The target is a SET domain-containing protein from Actinomycetes, or possibly one domain of it.

Target sequence: MSNSHGTQLTVERNYRTVTGLAVGSGLVAGAVIEEGAEIMTLSDCVPAEATKYTIQVERDKHVIGTDIRFLNHSCDPSTYVDAAAGNVVATRRLVPGDELTFFYPSTEWEMASPFTCACAAPGCVGKVTGAAFLAVDVLKGYRINAHIQELLAERDVEPRS

Starting binder sequence: GYYSNEPFDFEKEASETISLMKKVAKKYAGSLSDEKKARDYRIEFFILLDILIDIVNLHLLNL

Predicted complex (target, then binder):
Amino acid sequence: MSNSHGTQLTVERNYRTVTGLAVGSGLVAGAVIEEGAEIMTLSDCVPAEATKYTIQVERDKHVIGTDIRFLNHSCDPSTYVDAAAGNVVATRRLVPGDELTFFYPSTEWEMASPFTCACAAPGCVGKVTGAAFLAVDVLKGYRINAHIQELLAERDVEPRS
Amino acid sequence: GYYSNEPFDFEKEASETISLMKKVAKKYAGSLSDEKKARDYRIEFFILLDILIDIVNLHLLNL
């Protein structure tokens, strides 16, 4: 559909996992996307209360969008959602058929719907609950948004209890 | 969405989505004369409707 920027994406609705079970939809590259390239913007997202379909873009702000809701989680992500820039960028070169994924704790502090991850990536965090519940040493392996960095700094100075 | 080993539960997913649609309608009740809020309502509500359609289609695929 949209080929005006030289980048093409395909929503694969209700596709199957590696186990052959259909578990949901995903967003897939329809063309080569170079590392660092902008894949889409958040410009048509709207404010919404936090759900499993929203993305947290600031400490106290969540948005929902028509295309971005198809970005699945991976502990070895192919994209980065940059809340401050208002876009999504490729973290590596992608070819047609590659799934677009991001690391949900890179935007989500405390997720509305935590889940047990089945991505099978080396270093998979196992349980995806948001950045609030991950050790700093784990998070240092990922690019994370400024609002998460701010919240981490606050967490790390909490009083003894 | 996300990848999980958890089985698909149609009744749970549909019920939660319908509940969210009701919450969105309630959130904008009395505000729809504001053009920006009416636009935001339409976008959020139709995204949830699209999600519900996805849930039904996934249910049919798993039968």
């Amino acid at each position: 559909m949209s080929n005006s920027h030289g980048t093409q994406l395909t929503v694969e609705r209700n596709y199957r996992t590696v186990t052959g079970l259909a578990v949901g939809s995903g967003l897939v590259a329809g063309a080569v996307i170079e590392e660092g390239a902008e894949i889409m913007t958040l410009s048509d997202c709207v404010p919404a209360e936090a759900t499993k379909y929203t993305i947290q873009v600031e400490r106290d702000k969540h948005v929902i969008g028509t295309d971005i809701r198809f970005l699945n989680h991976s502990c070895d992500p192919s994209t980065y959602v940059d809340a401050a820039a208002g876009n999504v960028v490729a973290t590596r070169r992608l070819v047609p058929g590659d799934e677009l994924t991001f690391f949900y704790p890179s935007t989500e502090w405390e997720m509305a719907s935590p889940f047990t991850c089945a991505c099978a990536a080396p270093g998979c965090v196992g349980k995806v609950t948001g950045a609030a519940f991950l050790a700093v040493d784990v998070l240092k392996g990922y690019r994370i948004n400024a609002h998460i960095q701010e919240l981490l700094a606050e967490r790390d100075v909490e009083p003894r209890s | 969405g996300y990848y999980s080993n958890e089985p698909f539960d149609f009744e749970k997913e549909a019920s939660e989505t319908i509940s969210l649609m009701k919450k969105v309608a309630k959130k904008y009740a009395g505000s729809l004369s504001d053009e920006k809020k009416a636009r935001d309502y339409r976008i959020e509500f139709f995204i949830l409707l699209d999600i519900l359609i996805d849930i039904v289609n996934l249910h049919l695929l798993n039968l």

All structures and changes in binding described here are computed predictions, not measurements.

## Design 1: N62K

Binder N62, at the end of helix 2, only grazes target A22. With lysine there, predicted binding is essentially unchanged. K62 brushes target V23 instead, so one marginal contact replaces another, and the mutation is not kept.

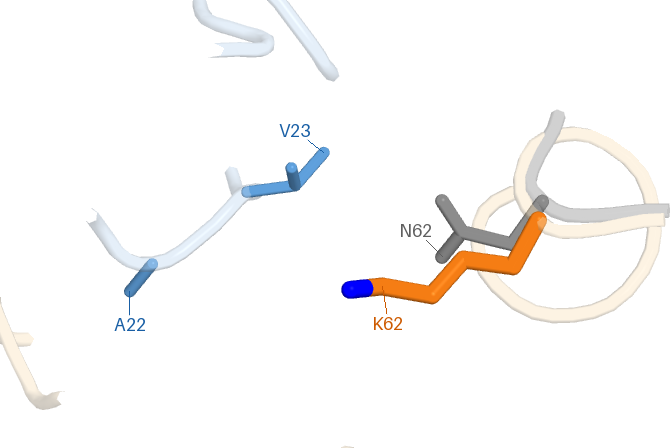
N62K beside target A22 and V23, with the old side chain in gray, the new one in orange and target residues in blue. Each close-up shows one of several predicted models, with close polar atoms joined by dashes; a bond that most other predictions lack is treated as absent in the text.

## Design 2: T17R

Binder T17, in helix 1, lightly touches target Y53. Its replacement by arginine is predicted to impair binding. R17 lies against Y53 and hydrogen-bonds to it, but also brings a positive charge close to target K52. Repulsion probably outweighs the added contact, and the starting design stays ahead in the prediction.

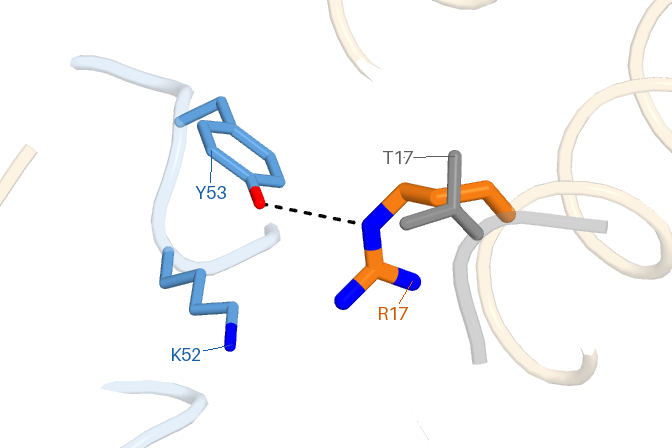
T17R with target K52 and Y53.

## Design 3: L58I

Binder L58, in helix 2, sits loosely near target N14, A22, V23 and G24. The isoleucine variant is expected to be a stronger binder and becomes the best design so far. I58 packs against target Y15, A22 and G24, suggesting that its earlier branch point suits this strand surface. Binder S4, N5 and F8 also gain contacts with target R16, V18 and V23, respectively, although binder D54 loses its salt bridge to target R13.

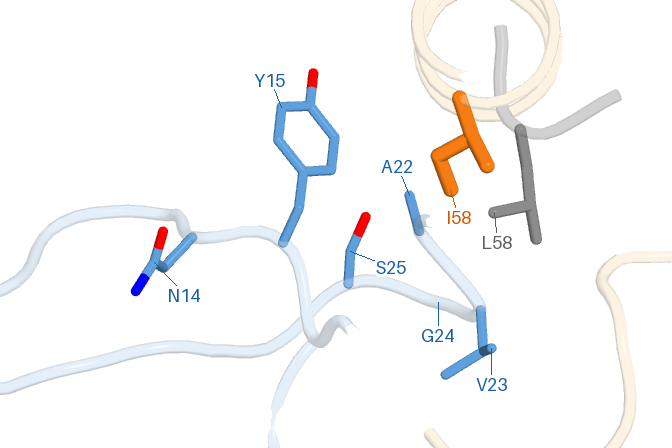
L58I among target N14, Y15, A22, V23, G24 and S25.

## Design 4: D40E

Binder D40, in helix 2, makes only slight contact with target V46 and P47. Lengthening it to glutamate leaves predicted binding about level with the best design so far. E40 keeps the same charge and skims the same loop residues, apparently adding nothing. Aspartate is retained.

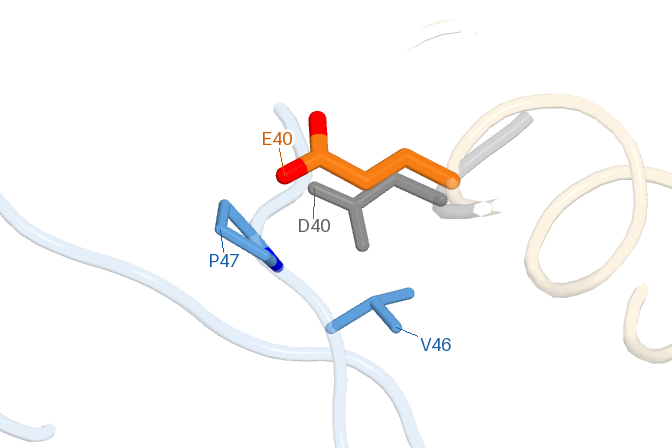
D40E next to target V46 and P47.

## Design 5: G1H

The backbone of binder G1, in the N-terminal loop, hydrogen-bonds to target Y104. Histidine at this position comes out neither ahead nor behind in the prediction. H1 hydrogen-bonds to Y104 and the backbone of target K52 and rests against target Y53, while binder S4 loses its backbone hydrogen bond to target R16. These changes may cancel, and glycine stays.

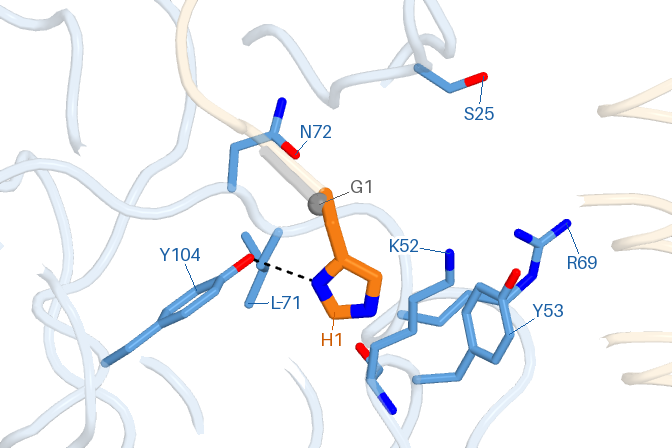
G1H and its surroundings, including target K52, Y53 and Y104.

## Design 6: N62V

In the best design so far, binder N62 packs against target L21 and A22 and hydrogen-bonds to the A22 backbone. Valine here is predicted to diminish binding and is not adopted. V62 merely grazes target T17, and binder Y2 and S4 lose backbone hydrogen bonds. Valine's side chain cannot replace the amide's hydrogen bond, which may explain the cost. The lysine in design 1 was tolerated when N62 had no such bond to lose.

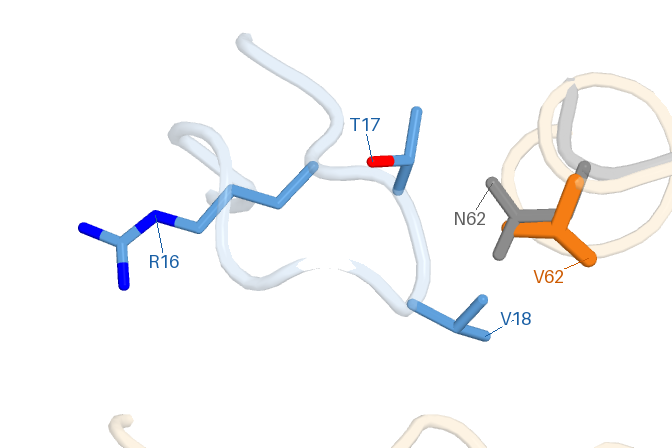
N62V near target R16, T17 and V18, with the old binder laid onto the new pose.

## Design 7: I51P

Binder I51, midway along helix 2, packs against target Y53 and R69. The proline variant is expected to be a much weaker binder and is discarded. P51 still meets Y53 but no longer R69, and the binder shifts on the target, losing several contacts from its N-terminal loop. Proline lacks the backbone NH needed for helical hydrogen bonding, so it probably distorts this helix as well as reducing the packing.

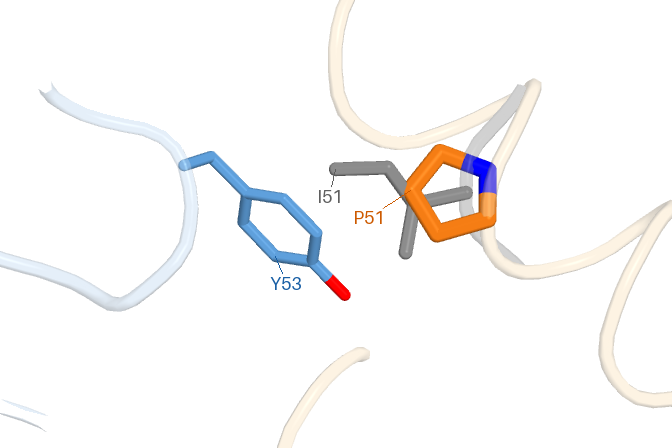
I51P beside target Y53, with the old binder laid onto the new pose.

## Design 8: L48F

Binder L48, in helix 2, only just reaches target Y53 and I64. Phenylalanine is predicted to boost binding, and the best design so far now carries L48F and L58I. F48 packs against both target residues, its larger ring apparently filling hydrophobic space that leucine leaves open. A salt bridge also appears between binder K27 and target E49.

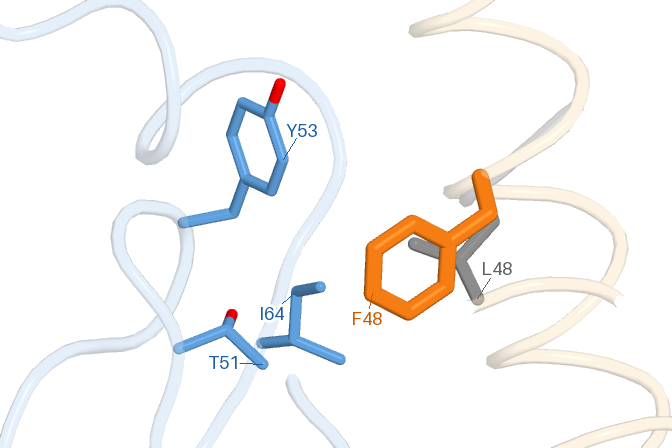
L48F with target T51, Y53 and I64.

## Design 9: F48Y

This mutation adds a hydroxyl to binder F48, the ring resting against target Y53 and I64. The design comes out behind in the prediction, so phenylalanine stays. Y48 keeps contact with I64 but not Y53, and the salt bridge from binder K27 to target E49 disappears. The hydroxyl finds no hydrogen-bond partner on the target and may push the ring out of a site suited to nonpolar groups.

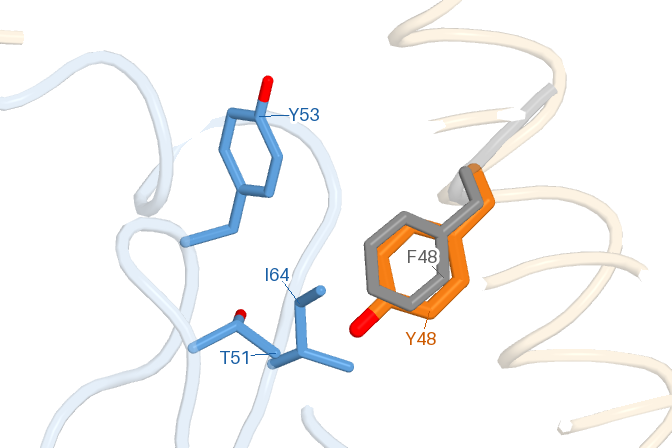
F48Y with target T51, Y53 and I64.

## Design 10: E13F

Binder E13, in helix 1, forms a salt bridge with target K52. Changing it to phenylalanine is predicted to impair binding severely, and the mutation is dropped. The variant cannot be placed reliably on the target, so its contacts are unknown. Exchanging the lysine's charged partner for a bulky nonpolar ring is a plausible cause.

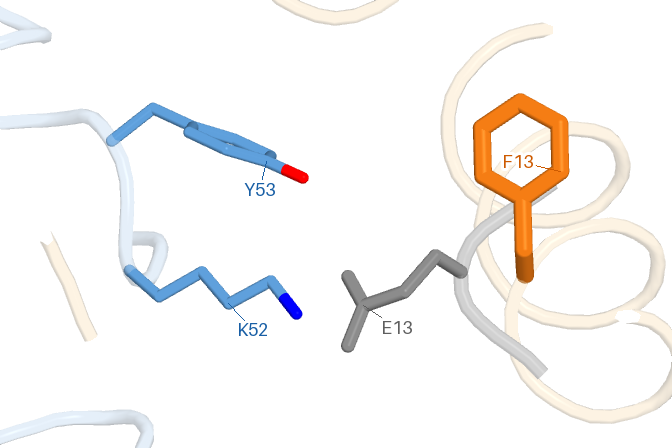
E13F near target K52 and Y53, with the variant laid onto the earlier design's pose.

## Design 11: D40F

Binder D40, which now rests against target V46, is changed to phenylalanine. This design falls far behind in the prediction and is set aside. Again, no dependable bound arrangement emerges. The ring may be too large for the space beside V46, or the lost charge may matter, but there are no contacts to settle the question.

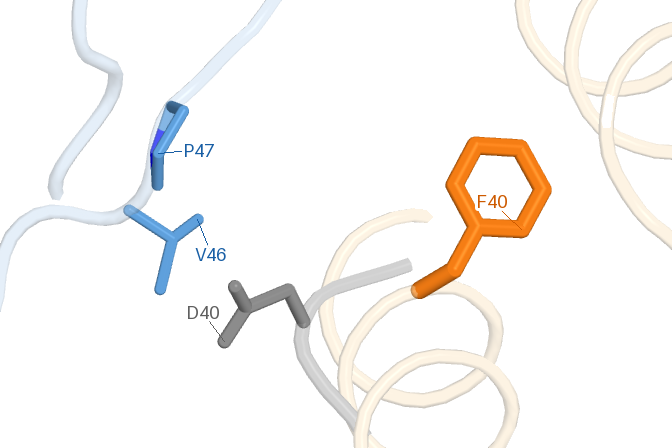
D40F near target V46 and P47, with the variant laid onto the earlier design's pose.

## Design 12: I51W

Tryptophan replaces binder I51, which lies against target Y53 and R69. The result is expected to be a weaker binder, and isoleucine is retained. W51 keeps both contacts, reaches target I64 and F70, and hydrogen-bonds to the backbone of target G65. However, binder L20 loses target T51, and binder Y3 loses its backbone hydrogen bond with target A118. Accommodating so large a ring may disturb the fit elsewhere.

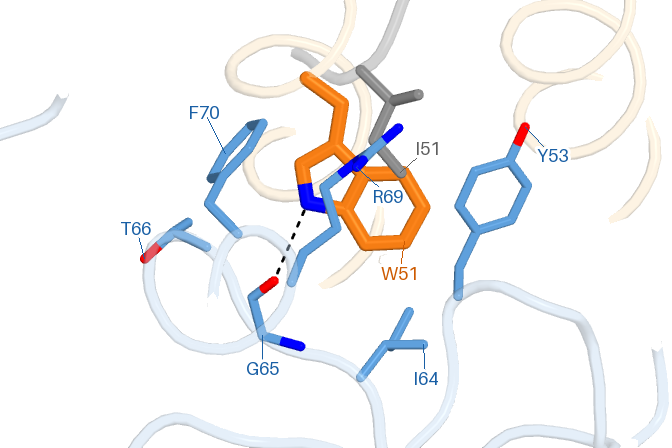
I51W among target Y53, I64, G65, T66, R69 and F70.

## Design 13: T17V

Binder T17 now hydrogen-bonds to target Y53. Valine, similar in shape but without the hydroxyl, is predicted to improve binding and joins L48F and L58I in the best design so far. V17 packs against Y53, while binder G1 and Y2 gain backbone hydrogen bonds to target R69 and Y104, respectively. Taken with design 2, this suggests that a small nonpolar group serves better here than a hydrogen bond to Y53.

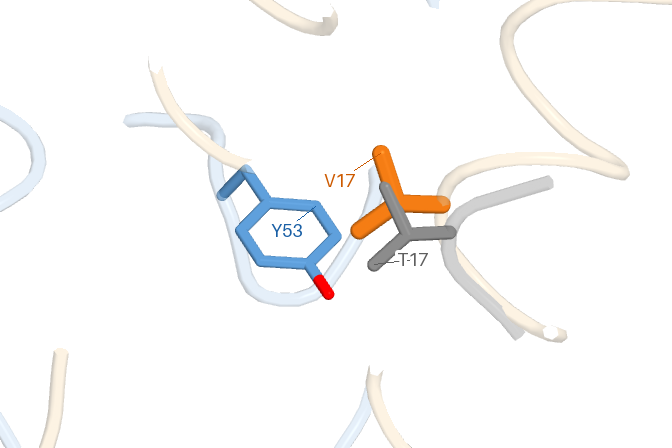
T17V beside target Y53.

## Design 14: D40E

Glutamate is tried again at binder D40, which packs against target V46 in the best design so far. This time it is predicted to diminish binding and is not kept. E40 has no persistent contact with the target, and the salt bridge between binder K27 and target E49 is lost. The longer side chain may cost more now because aspartate has a contact to give up, whereas in design 4 it hardly touched.

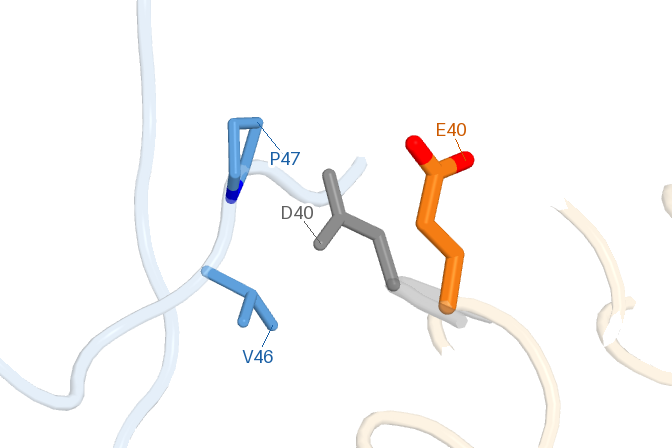
D40E next to target V46 and P47.

## Design 15: L61F

Binder L61, near the end of helix 2, packs against target Y15. Phenylalanine here comes out behind in the prediction, so leucine remains. F61 meets the same tyrosine, and the local contacts do not explain the difference. The cost may lie in the N-terminal loop, where binder Y2 and Y3 lose backbone hydrogen bonds to target Y104 and A118, respectively.

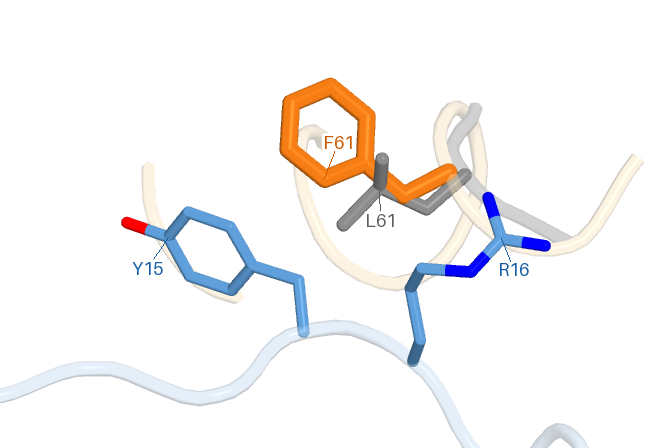
L61F near target Y15 and R16, with the old binder laid onto the new pose.

## Design 16: Y2A

Binder Y2 packs against target Y104 and F115, and its backbone hydrogen-bonds to target N72 and Y104. Trimming it to alanine is predicted to impair binding, and tyrosine is kept. A2 retains only the F115 contact. Because the backbone hydrogen bonds vanish along with the ring, the tyrosine probably helps hold this loop in position.

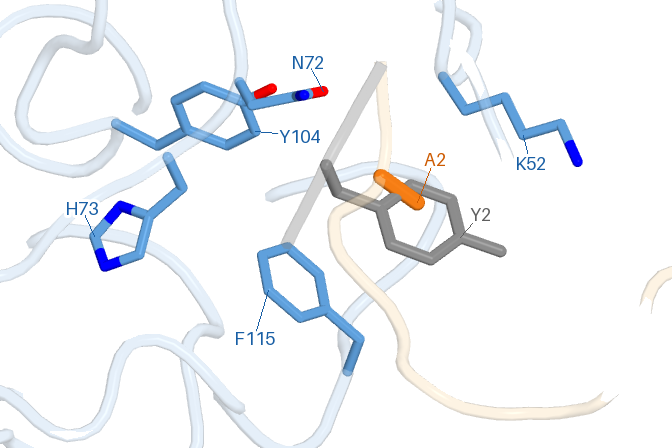
Y2A and its surroundings, including target N72, Y104 and F115.

## Design 17: I43M

Binder I43, in helix 2, rests against target V46. Methionine makes no appreciable difference to predicted binding. M43 makes the same contact, suggesting that either hydrophobic side chain will serve, and isoleucine is left in place.

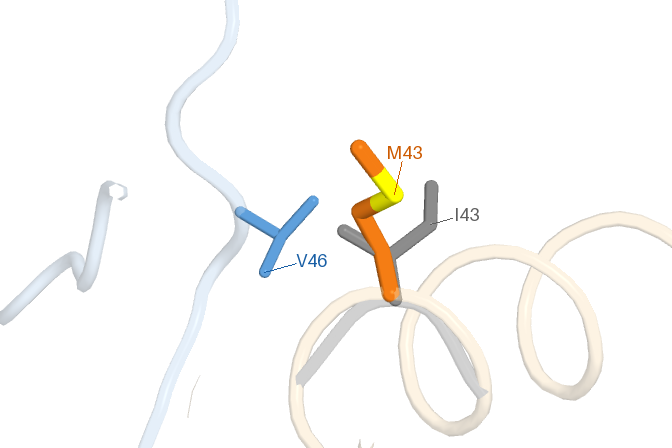
I43M beside target V46.

## The final design

The best design overall is design 13, which carries T17V, L48F and L58I and is expected to be a much stronger binder than the starting design. Its interface is predicted with confidence.

Final binder sequence: GYYSNEPFDFEKEASEVISLMKKVAKKYAGSLSDEKKARDYRIEFFIFLDILIDIVNIHLLNL

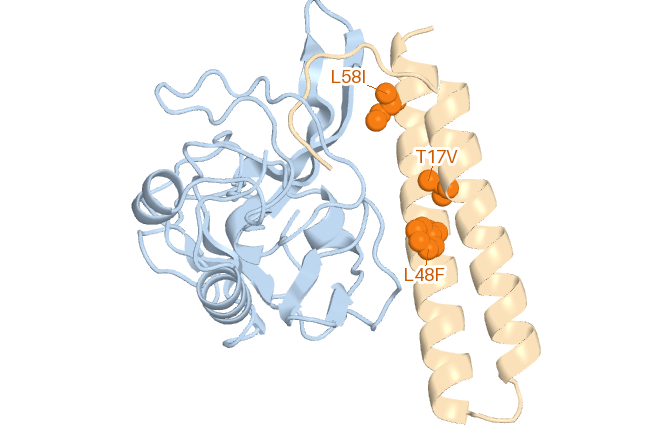
The final complex, with the target in pale blue, the binder in pale orange and the side chains that differ from the start as orange spheres.

## What the predictions favor

The predictions favor well-fitted nonpolar side chains around target Y53 and I64: valine at binder position 17, phenylalanine at 48 and isoleucine at 51. Binder L20 and I47 also pack in this region, though neither was varied. Against the target strands bearing Y15, A22 and G24, the preferred residues are isoleucine at binder position 58 and leucine at 61. Position 43 accepts isoleucine or methionine.

Among the polar positions, the predictions support glutamate at binder 13 opposite target K52, the short aspartate at 40 beside target V46, and asparagine at 62 to hydrogen-bond with the target A22 backbone. In the N-terminal loop, tyrosine at binder 2 is favored for packing against target Y104 and F115.

The changes to avoid, on these predictions, are a positive charge at binder 17 near target K52, proline in the middle of helix 2, a hydroxyl on the ring at 48, and aromatic rings at 13, 40, 51 or 61. Extra contacts alone do not ensure better predicted binding, and the favored side chains are those that fill their sites while preserving the rest of the interface.